Design review of an antibody Fv against a Streptomyces antibiotic biosynthesis monooxygenase

Target sequence: MTGDHRVLTLMWEARAPEGRGPDLLEWTRTRATELPDGPSAPLRTELFQAPQDRVLCLTWWRPEDGPDLPELPEPPPELITRAVHRWRFESVEVLAGT

Starting Fv: VH: EVQLQQSGPELVKPGASVKMSCKASGYTFTGKAMHWVKQKPGQGLEWIGYIISGFGSIKYNEKFKGKATLTSDKSSSTAYMELSSLTSEDSAVYYCARLGFFDYWGQGTLVTVSA VL: DIVMTQSPATLSVTPGDRVSLSCRASQSISTSLHWYRQKSHESPRLLIKYATTLMSGIPSRFSGSGSGSDFTLSINSVEPEDVGVYYCQNNYGLSYTFGSGTKLEIK

The prefixes H: and L: mark the antibody's heavy and light chains, each numbered sequentially, and residues without a prefix belong to the target. Every structure and binding outcome here is computed, and none comes from measurement.

The site spans a helix carrying E26, W27, R29, T30, R31, T33 and E34, the following loop through D37, and a proline-rich stretch from P73 to E78. Its many acidic side chains are interspersed with nonpolar surfaces and exposed backbone.

In the starting model, H:Y50, H:F55 and H:S57 of CDR-H2 lie along the helix, and H:K32 of CDR-H1 hydrogen bonds to the T33 backbone. In CDR-H3, H:R98 pairs with D37, while H:L99, H:G100 and H:F101 surround E34. CDR-L3 reaches both the helix and the prolines, and L:Y50 of CDR-L2 rests against P73. Each design is made from, and compared with, the parent sequence, meaning the best one so far.

Design 1. Under H:F101L, L:Q27H and L:L94H, predicted binding is much worse. In the parent, H:F101 lies against E34, L:L94 of CDR-L3 lies against E26, and L:Q27 of CDR-L1 makes no lasting contact. The variant cannot be placed reliably on the target. Shrinking one nonpolar contact and making another polar could both hurt, but their effects are not separated.

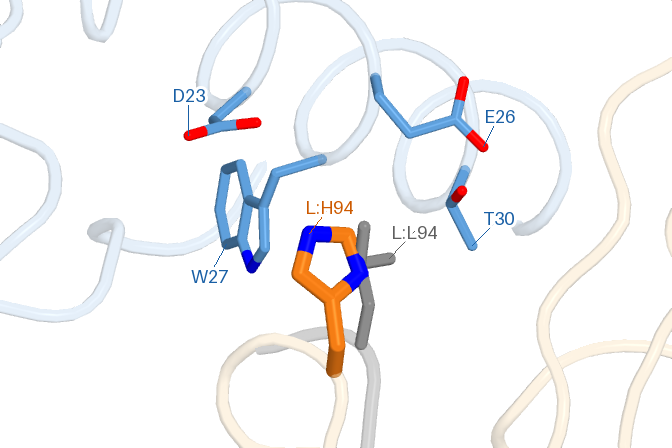
L:L94H near D23, E26, W27 and T30, with the old side chain gray, the new one orange and target residues blue. Here and below, any dashes link polar atoms that lie close in one sampled model; only those that persist from model to model count as bonds in the text.

Design 2. Combining H:Y27K, H:Y50G and L:L94H likely makes the Fv a far looser binder, and its position becomes uncertain. Glycine cannot supply the hydrogen bonds that H:Y50 makes to E26 and T30, whereas H:Y27 of CDR-H1 only grazes D37. L:L94H recurs from design 1, which makes it a suspect without isolating it.

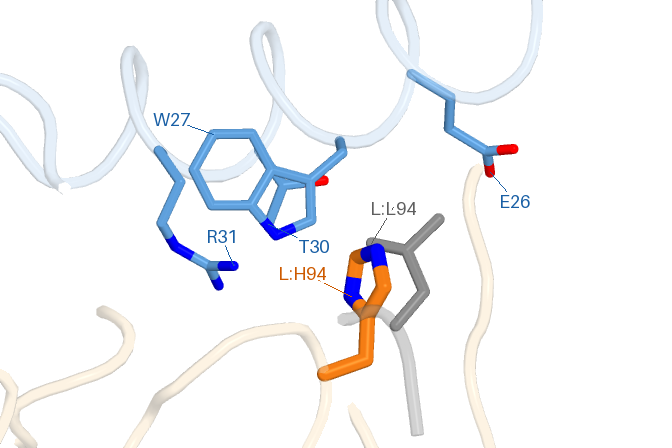
L:L94H beside target residues E26, W27, T30 and R31.

Design 3. Per the model, H:K32Q probably impairs recognition severely. The lysine hydrogen bonds to the T33 backbone, and with glutamine no dependable complex emerges. Glutamine can donate hydrogen bonds too, so the likely deficit is reach or positive charge, which suits the exposed carbonyls at a helix end and the nearby D37.

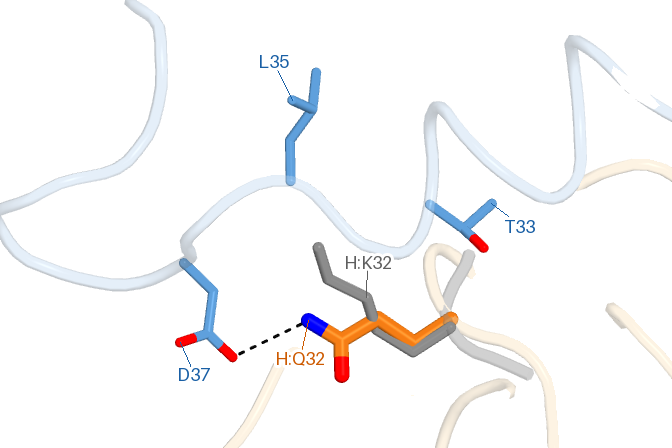
H:K32Q with target residues T33, L35 and D37.

Design 4. Predicted binding under L:M55Q and L:Y96N is improved. L:55, in CDR-L2, has no stable target contact before or after. L:Y96 of CDR-L3 hydrogen bonds to R31, and asparagine gives that up, but new backbone hydrogen bonds join L:N91 to R31 and L:Y92 to W27. Removing the ring may let the loop settle against the helix, though neither substitution is tested alone. Both enter the parent sequence.

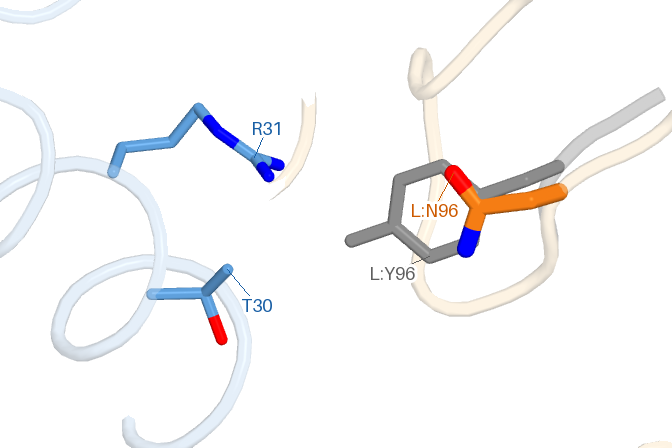
L:Y96N near target residues T30 and R31.

Design 5. Under H:L99N, computed binding is better. Asparagine lies against E34 as leucine does, and H:K32 gains a hydrogen bond to the L35 backbone. A small polar side chain plausibly suits this charged neighborhood and lets the lysine sit more favorably. H:N99 is carried forward.

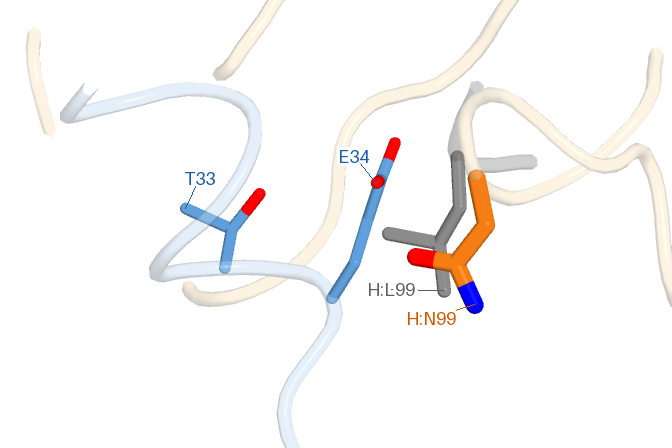
H:L99N beside target residues T33 and E34.

Design 6. H:Y27E is expected to make the Fv a looser binder. Tyrosine brushes D37, glutamate only skims D37, G38 and P39, and across the interface L:Y92 loses contact with P77. Repulsion from D37 or lost aromatic support for CDR-H1 could be responsible, but these faint contacts do not settle it.

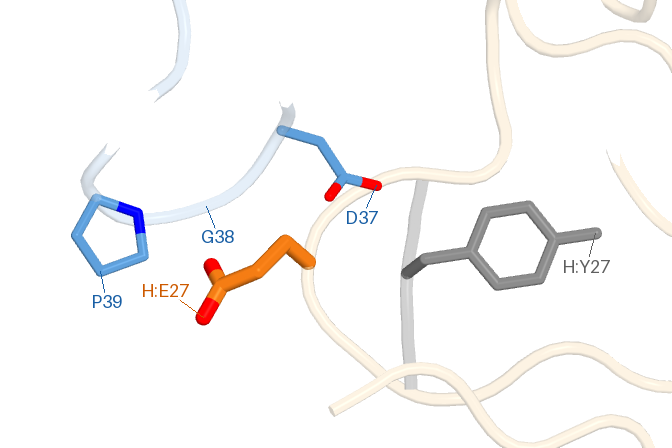
H:Y27E near target residues D37, G38 and P39.

Design 7. Per the model, H:R98F with H:N99F probably impairs recognition greatly, leaving no trustworthy binding geometry. Phenylalanine cannot reproduce the salt bridge from H:R98 to D37, and a second ring replaces the asparagine next to E34. Together they present bulky nonpolar groups to acidic side chains, a likely mismatch.

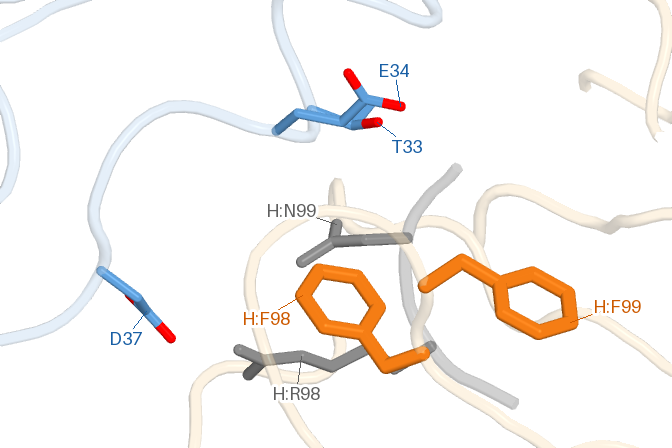
H:R98F and H:N99F with target residues T33, E34 and D37.

Design 8. Modelled binding under H:A33P, L:T52S and L:Y92R is improved. In CDR-H1, H:A33 hardly reaches T33, whereas proline sits against E34. L:R92 keeps the tyrosine's backbone hydrogen bond to W27 and its contacts with P76 and P77, and also lies along P75 and hydrogen bonds to that residue's backbone. Arginine's long stem and polar tip seem suited to proline rings and carbonyls. L:52, in CDR-L2, stays off the target.

Elsewhere, H:I52 moves from R29 to T30, L:Y50 regains P73 and the L:G93 backbone regains R31. The hydrogen bonds from H:Y50 to E26 and from H:S57 to R29 disappear. The gain belongs to the three substitutions jointly, and all are kept.

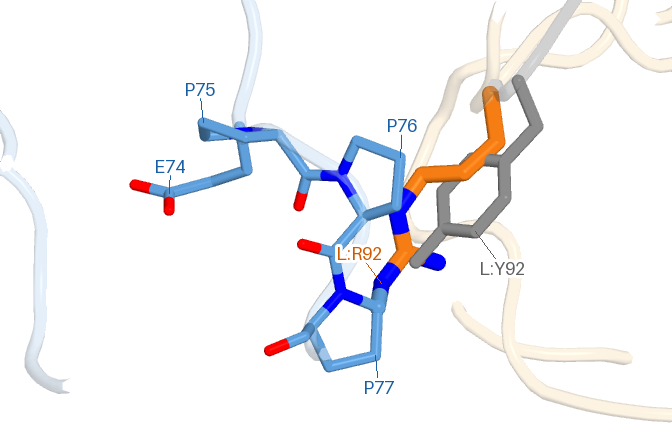
L:Y92R along target residues E74, P75, P76 and P77.

Design 9. Under H:K32R and L:S30K, predicted binding is worse. Arginine keeps the lysine's hydrogen bonds to the T33 and L35 backbones, adding contact with E34 and a salt bridge to D37. In CDR-L1, L:30 goes from brushing E74 to forming a salt bridge with it. These contacts do not explain the decline, although charge pairs can fail to repay the cost of shedding water.

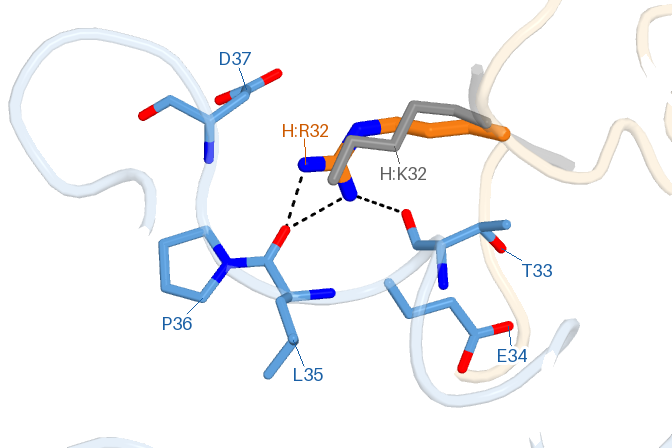
H:K32R among target residues T33, E34, L35, P36 and D37.

Design 10. H:R98H likely makes the Fv a much looser binder in the model. The salt bridge to D37 vanishes, histidine finds no stable partner, and H:F101 loses contact with E34. Shorter and mostly neutral, histidine seems unable to hold CDR-H3 against this end of the site.

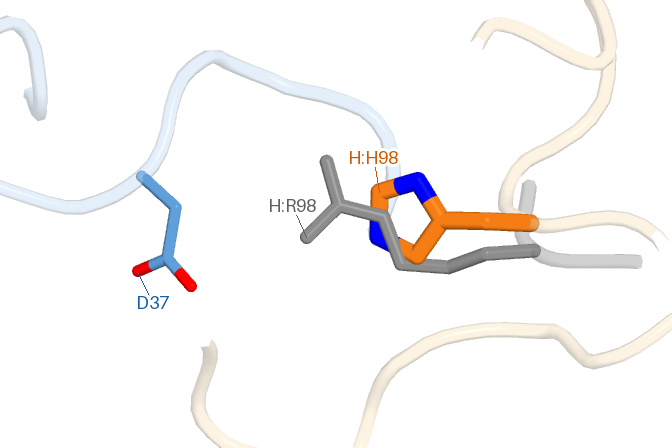
H:R98H and target residue D37.

Design 11. Per the model, L:L94K probably damages recognition badly. Leucine nestles against E26, W27 and T30 in the parent, and the lysine variant has no reliable placement. Despite the charge on E26, this spot appears to need a compact nonpolar side chain against the tryptophan ring and the carbon atoms around it.

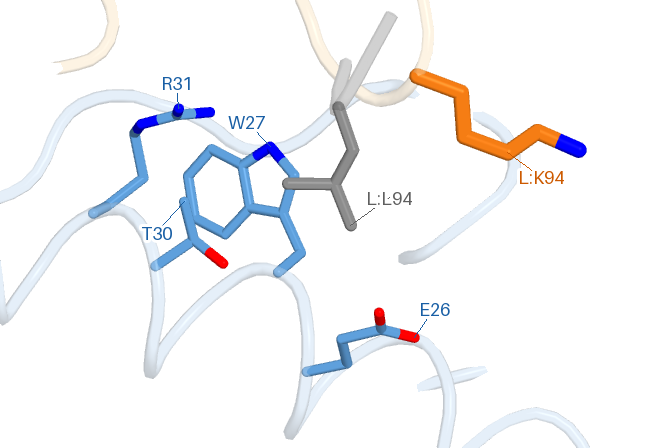
L:L94K laid onto the parent's pose, near E26, W27, T30 and R31.

Design 12. Predicted binding under H:R98T and H:G100A is heavily impaired, and the complex is poorly defined. Threonine cannot form the D37 salt bridge, and design 10 suggests that losing it could be enough. Alanine may also crowd the spot where the H:G100 backbone hydrogen bonds to E34, but that effect is not isolated.

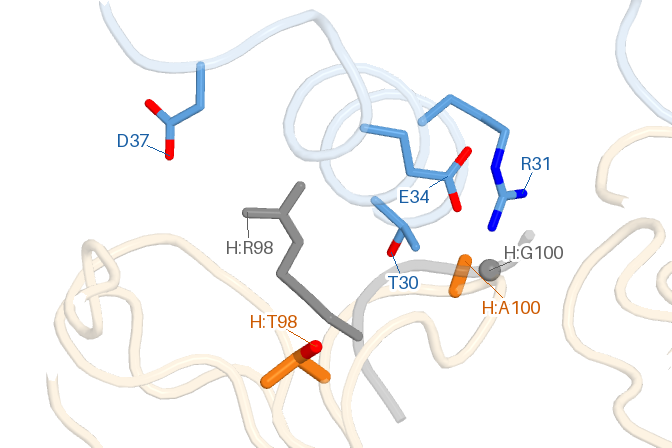
H:R98T and H:G100A with target residues T30, R31, E34 and D37.

Design 13. Under H:P33D and L:L94F, computed binding is far worse, with no credible arrangement on the target. Aspartate brings a negative charge to where H:P33 meets E34. Phenylalanine keeps L:94 nonpolar but may be too large for the leucine's place among E26, W27 and T30. Either could account for the loss.

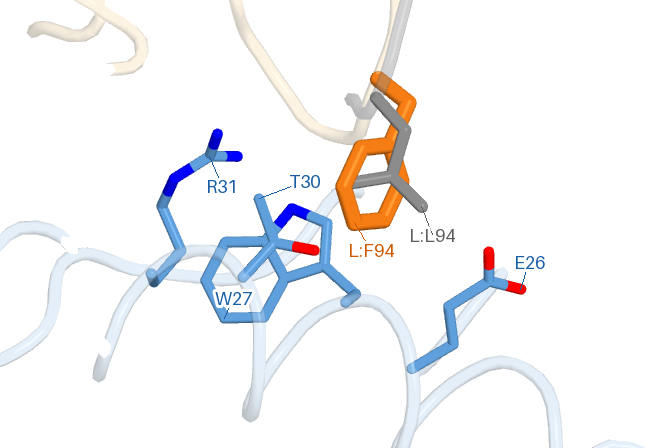
L:L94F laid onto the parent's pose, near E26, W27, T30 and R31.

Design 14. H:F101Y with L:S30Y is predicted to make the Fv a tighter binder. H:Y101 retains the ring contact with E34 and adds a hydrogen bond to its backbone, as the new hydroxyl allows. L:Y30 lies against E74, which serine only grazes, and H:K59 of CDR-H2 gains a salt bridge to E26. Both tyrosines plausibly contribute, in unknown shares, and both join the parent sequence.

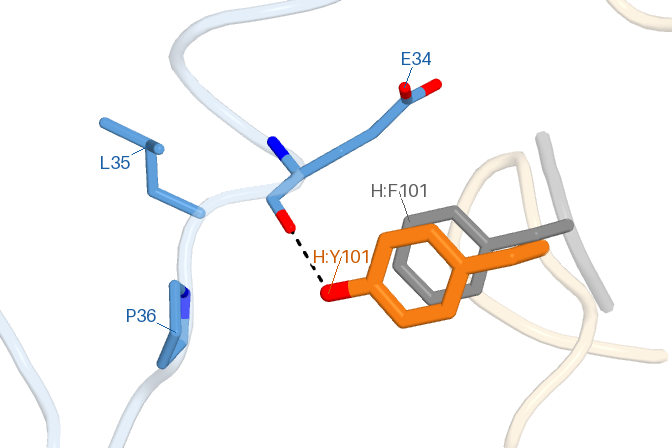
H:F101Y beside target residues E34, L35 and P36.

Design 15. Per the model, H:K59I with H:R98Y probably impairs recognition severely. The parent's salt bridges from H:K59 to E26 and from H:R98 to D37 lie at opposite ends of the helix. Neither replacement is charged, and the Fv no longer docks convincingly. Because changing H:R98 alone is already costly, this says little about H:K59.

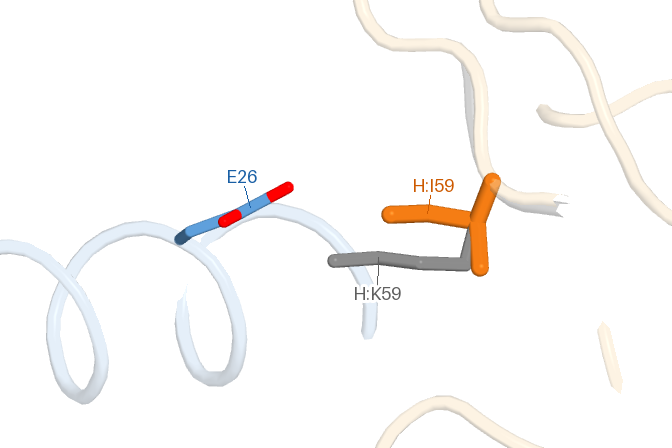
H:K59I laid onto the parent's pose, near E26.

Design 16. Predicted binding under L:G93Y is impaired. The glycine's backbone hydrogen bond to R31 gives way to tyrosine contacts with P76 and E78, including a hydrogen bond to E78. The trade suggests that glycine's small size or flexibility keeps CDR-L3 close to the helix, and that this outweighs reaching the edge of the site.

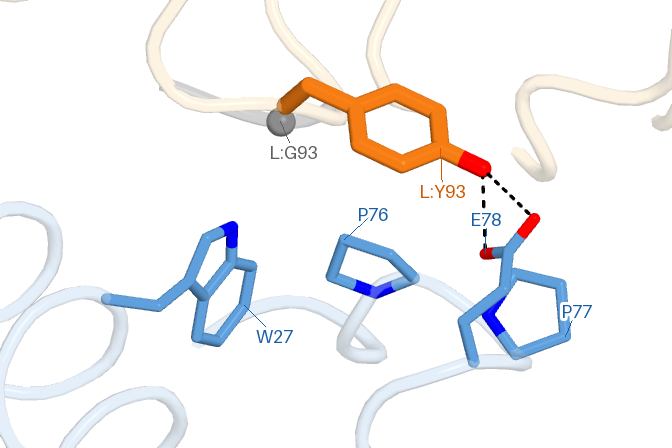
L:G93Y with target residues W27, P76, P77 and E78.

Design 17. Under L:Y30W and L:L94Y, modelled binding is much worse, and the Fv has no settled position. Both substitutions enlarge a side chain already touching the target, L:Y30 at E74 and L:L94 at E26, W27 and T30. Crowding at L:94 would fit design 13, but the tryptophan's part is unknown.

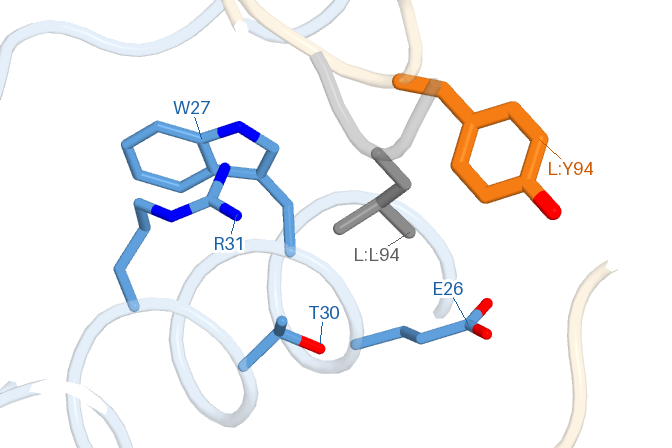
L:L94Y laid onto the parent's pose, near E26, W27, T30 and R31.

Design 18. Combining H:F55Q, H:R98K and L:R92W is expected to give a far looser binder, for which no reliable complex is found. Glutamine removes the H:F55 ring from R29 and T33, and tryptophan replaces the flexible L:R92 along P76 and P77. Lysine keeps the charge facing D37 but lacks arginine's reach and forked tip. The combination leaves open whether lysine alone would serve.

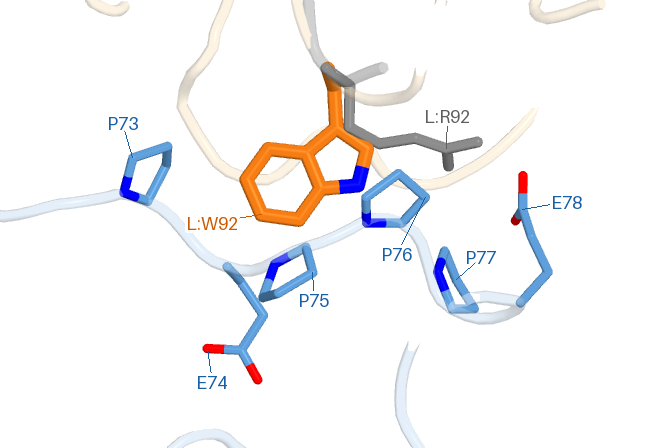
L:R92W along target residues P73 to E78.

Design 14 is the best overall, with a confidently modelled interface and predicted binding far better than the starting Fv's. It carries H:A33P, H:L99N, H:F101Y, L:S30Y, L:T52S, L:M55Q, L:Y92R and L:Y96N.

Final Fv: VH: EVQLQQSGPELVKPGASVKMSCKASGYTFTGKPMHWVKQKPGQGLEWIGYIISGFGSIKYNEKFKGKATLTSDKSSSTAYMELSSLTSEDSAVYYCARNGYFDYWGQGTLVTVSA VL: DIVMTQSPATLSVTPGDRVSLSCRASQSIYTSLHWYRQKSHESPRLLIKYASTLQSGIPSRFSGSGSGSDFTLSINSVEPEDVGVYYCQNNRGLSNTFGSGTKLEIK

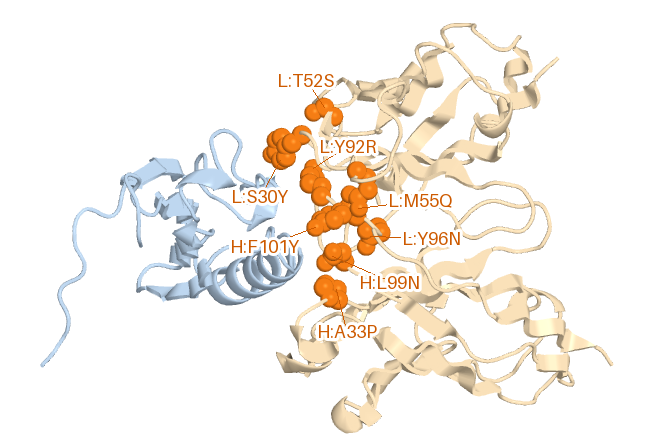
The whole final complex, with the target pale blue, the Fv pale orange and side chains that differ from the start as orange spheres.

The predictions favor positive charge at specific places near the end of the target helix: arginine at H:98 for D37, and lysine at H:32 for the T33 and L35 backbones. They equally favor leucine at L:94, against E26, W27 and T30. Single substitutions support each of these, and every design that changes one of them fares worse.

Around E34, the models prefer uncharged residues: asparagine at H:99, which improves predicted binding on its own, with H:P33, H:G100 and H:Y101. Along the helix, H:I52 and H:F55 supply nonpolar contact and H:K59 pairs with E26, though their individual worth is untested. CDR-L3 does best with glycine at L:93 and with its backbone free to hydrogen bond to W27 and R31, an arrangement that accompanies the smaller L:N96. The proline-rich stretch is covered by L:R92 and the rings of L:Y30 and L:Y50. Among these, H:P33, H:Y101, L:Y30, L:R92 and L:N96 are supported only in combinations.

The predictions argue against neutral replacements at H:32 or H:98, glutamate at H:27, a bulky side chain at L:93, and lysine or, less certainly, rings at L:94. They also argue against adding positive charge merely because the site is acidic, since even new salt bridges can accompany weaker predicted binding.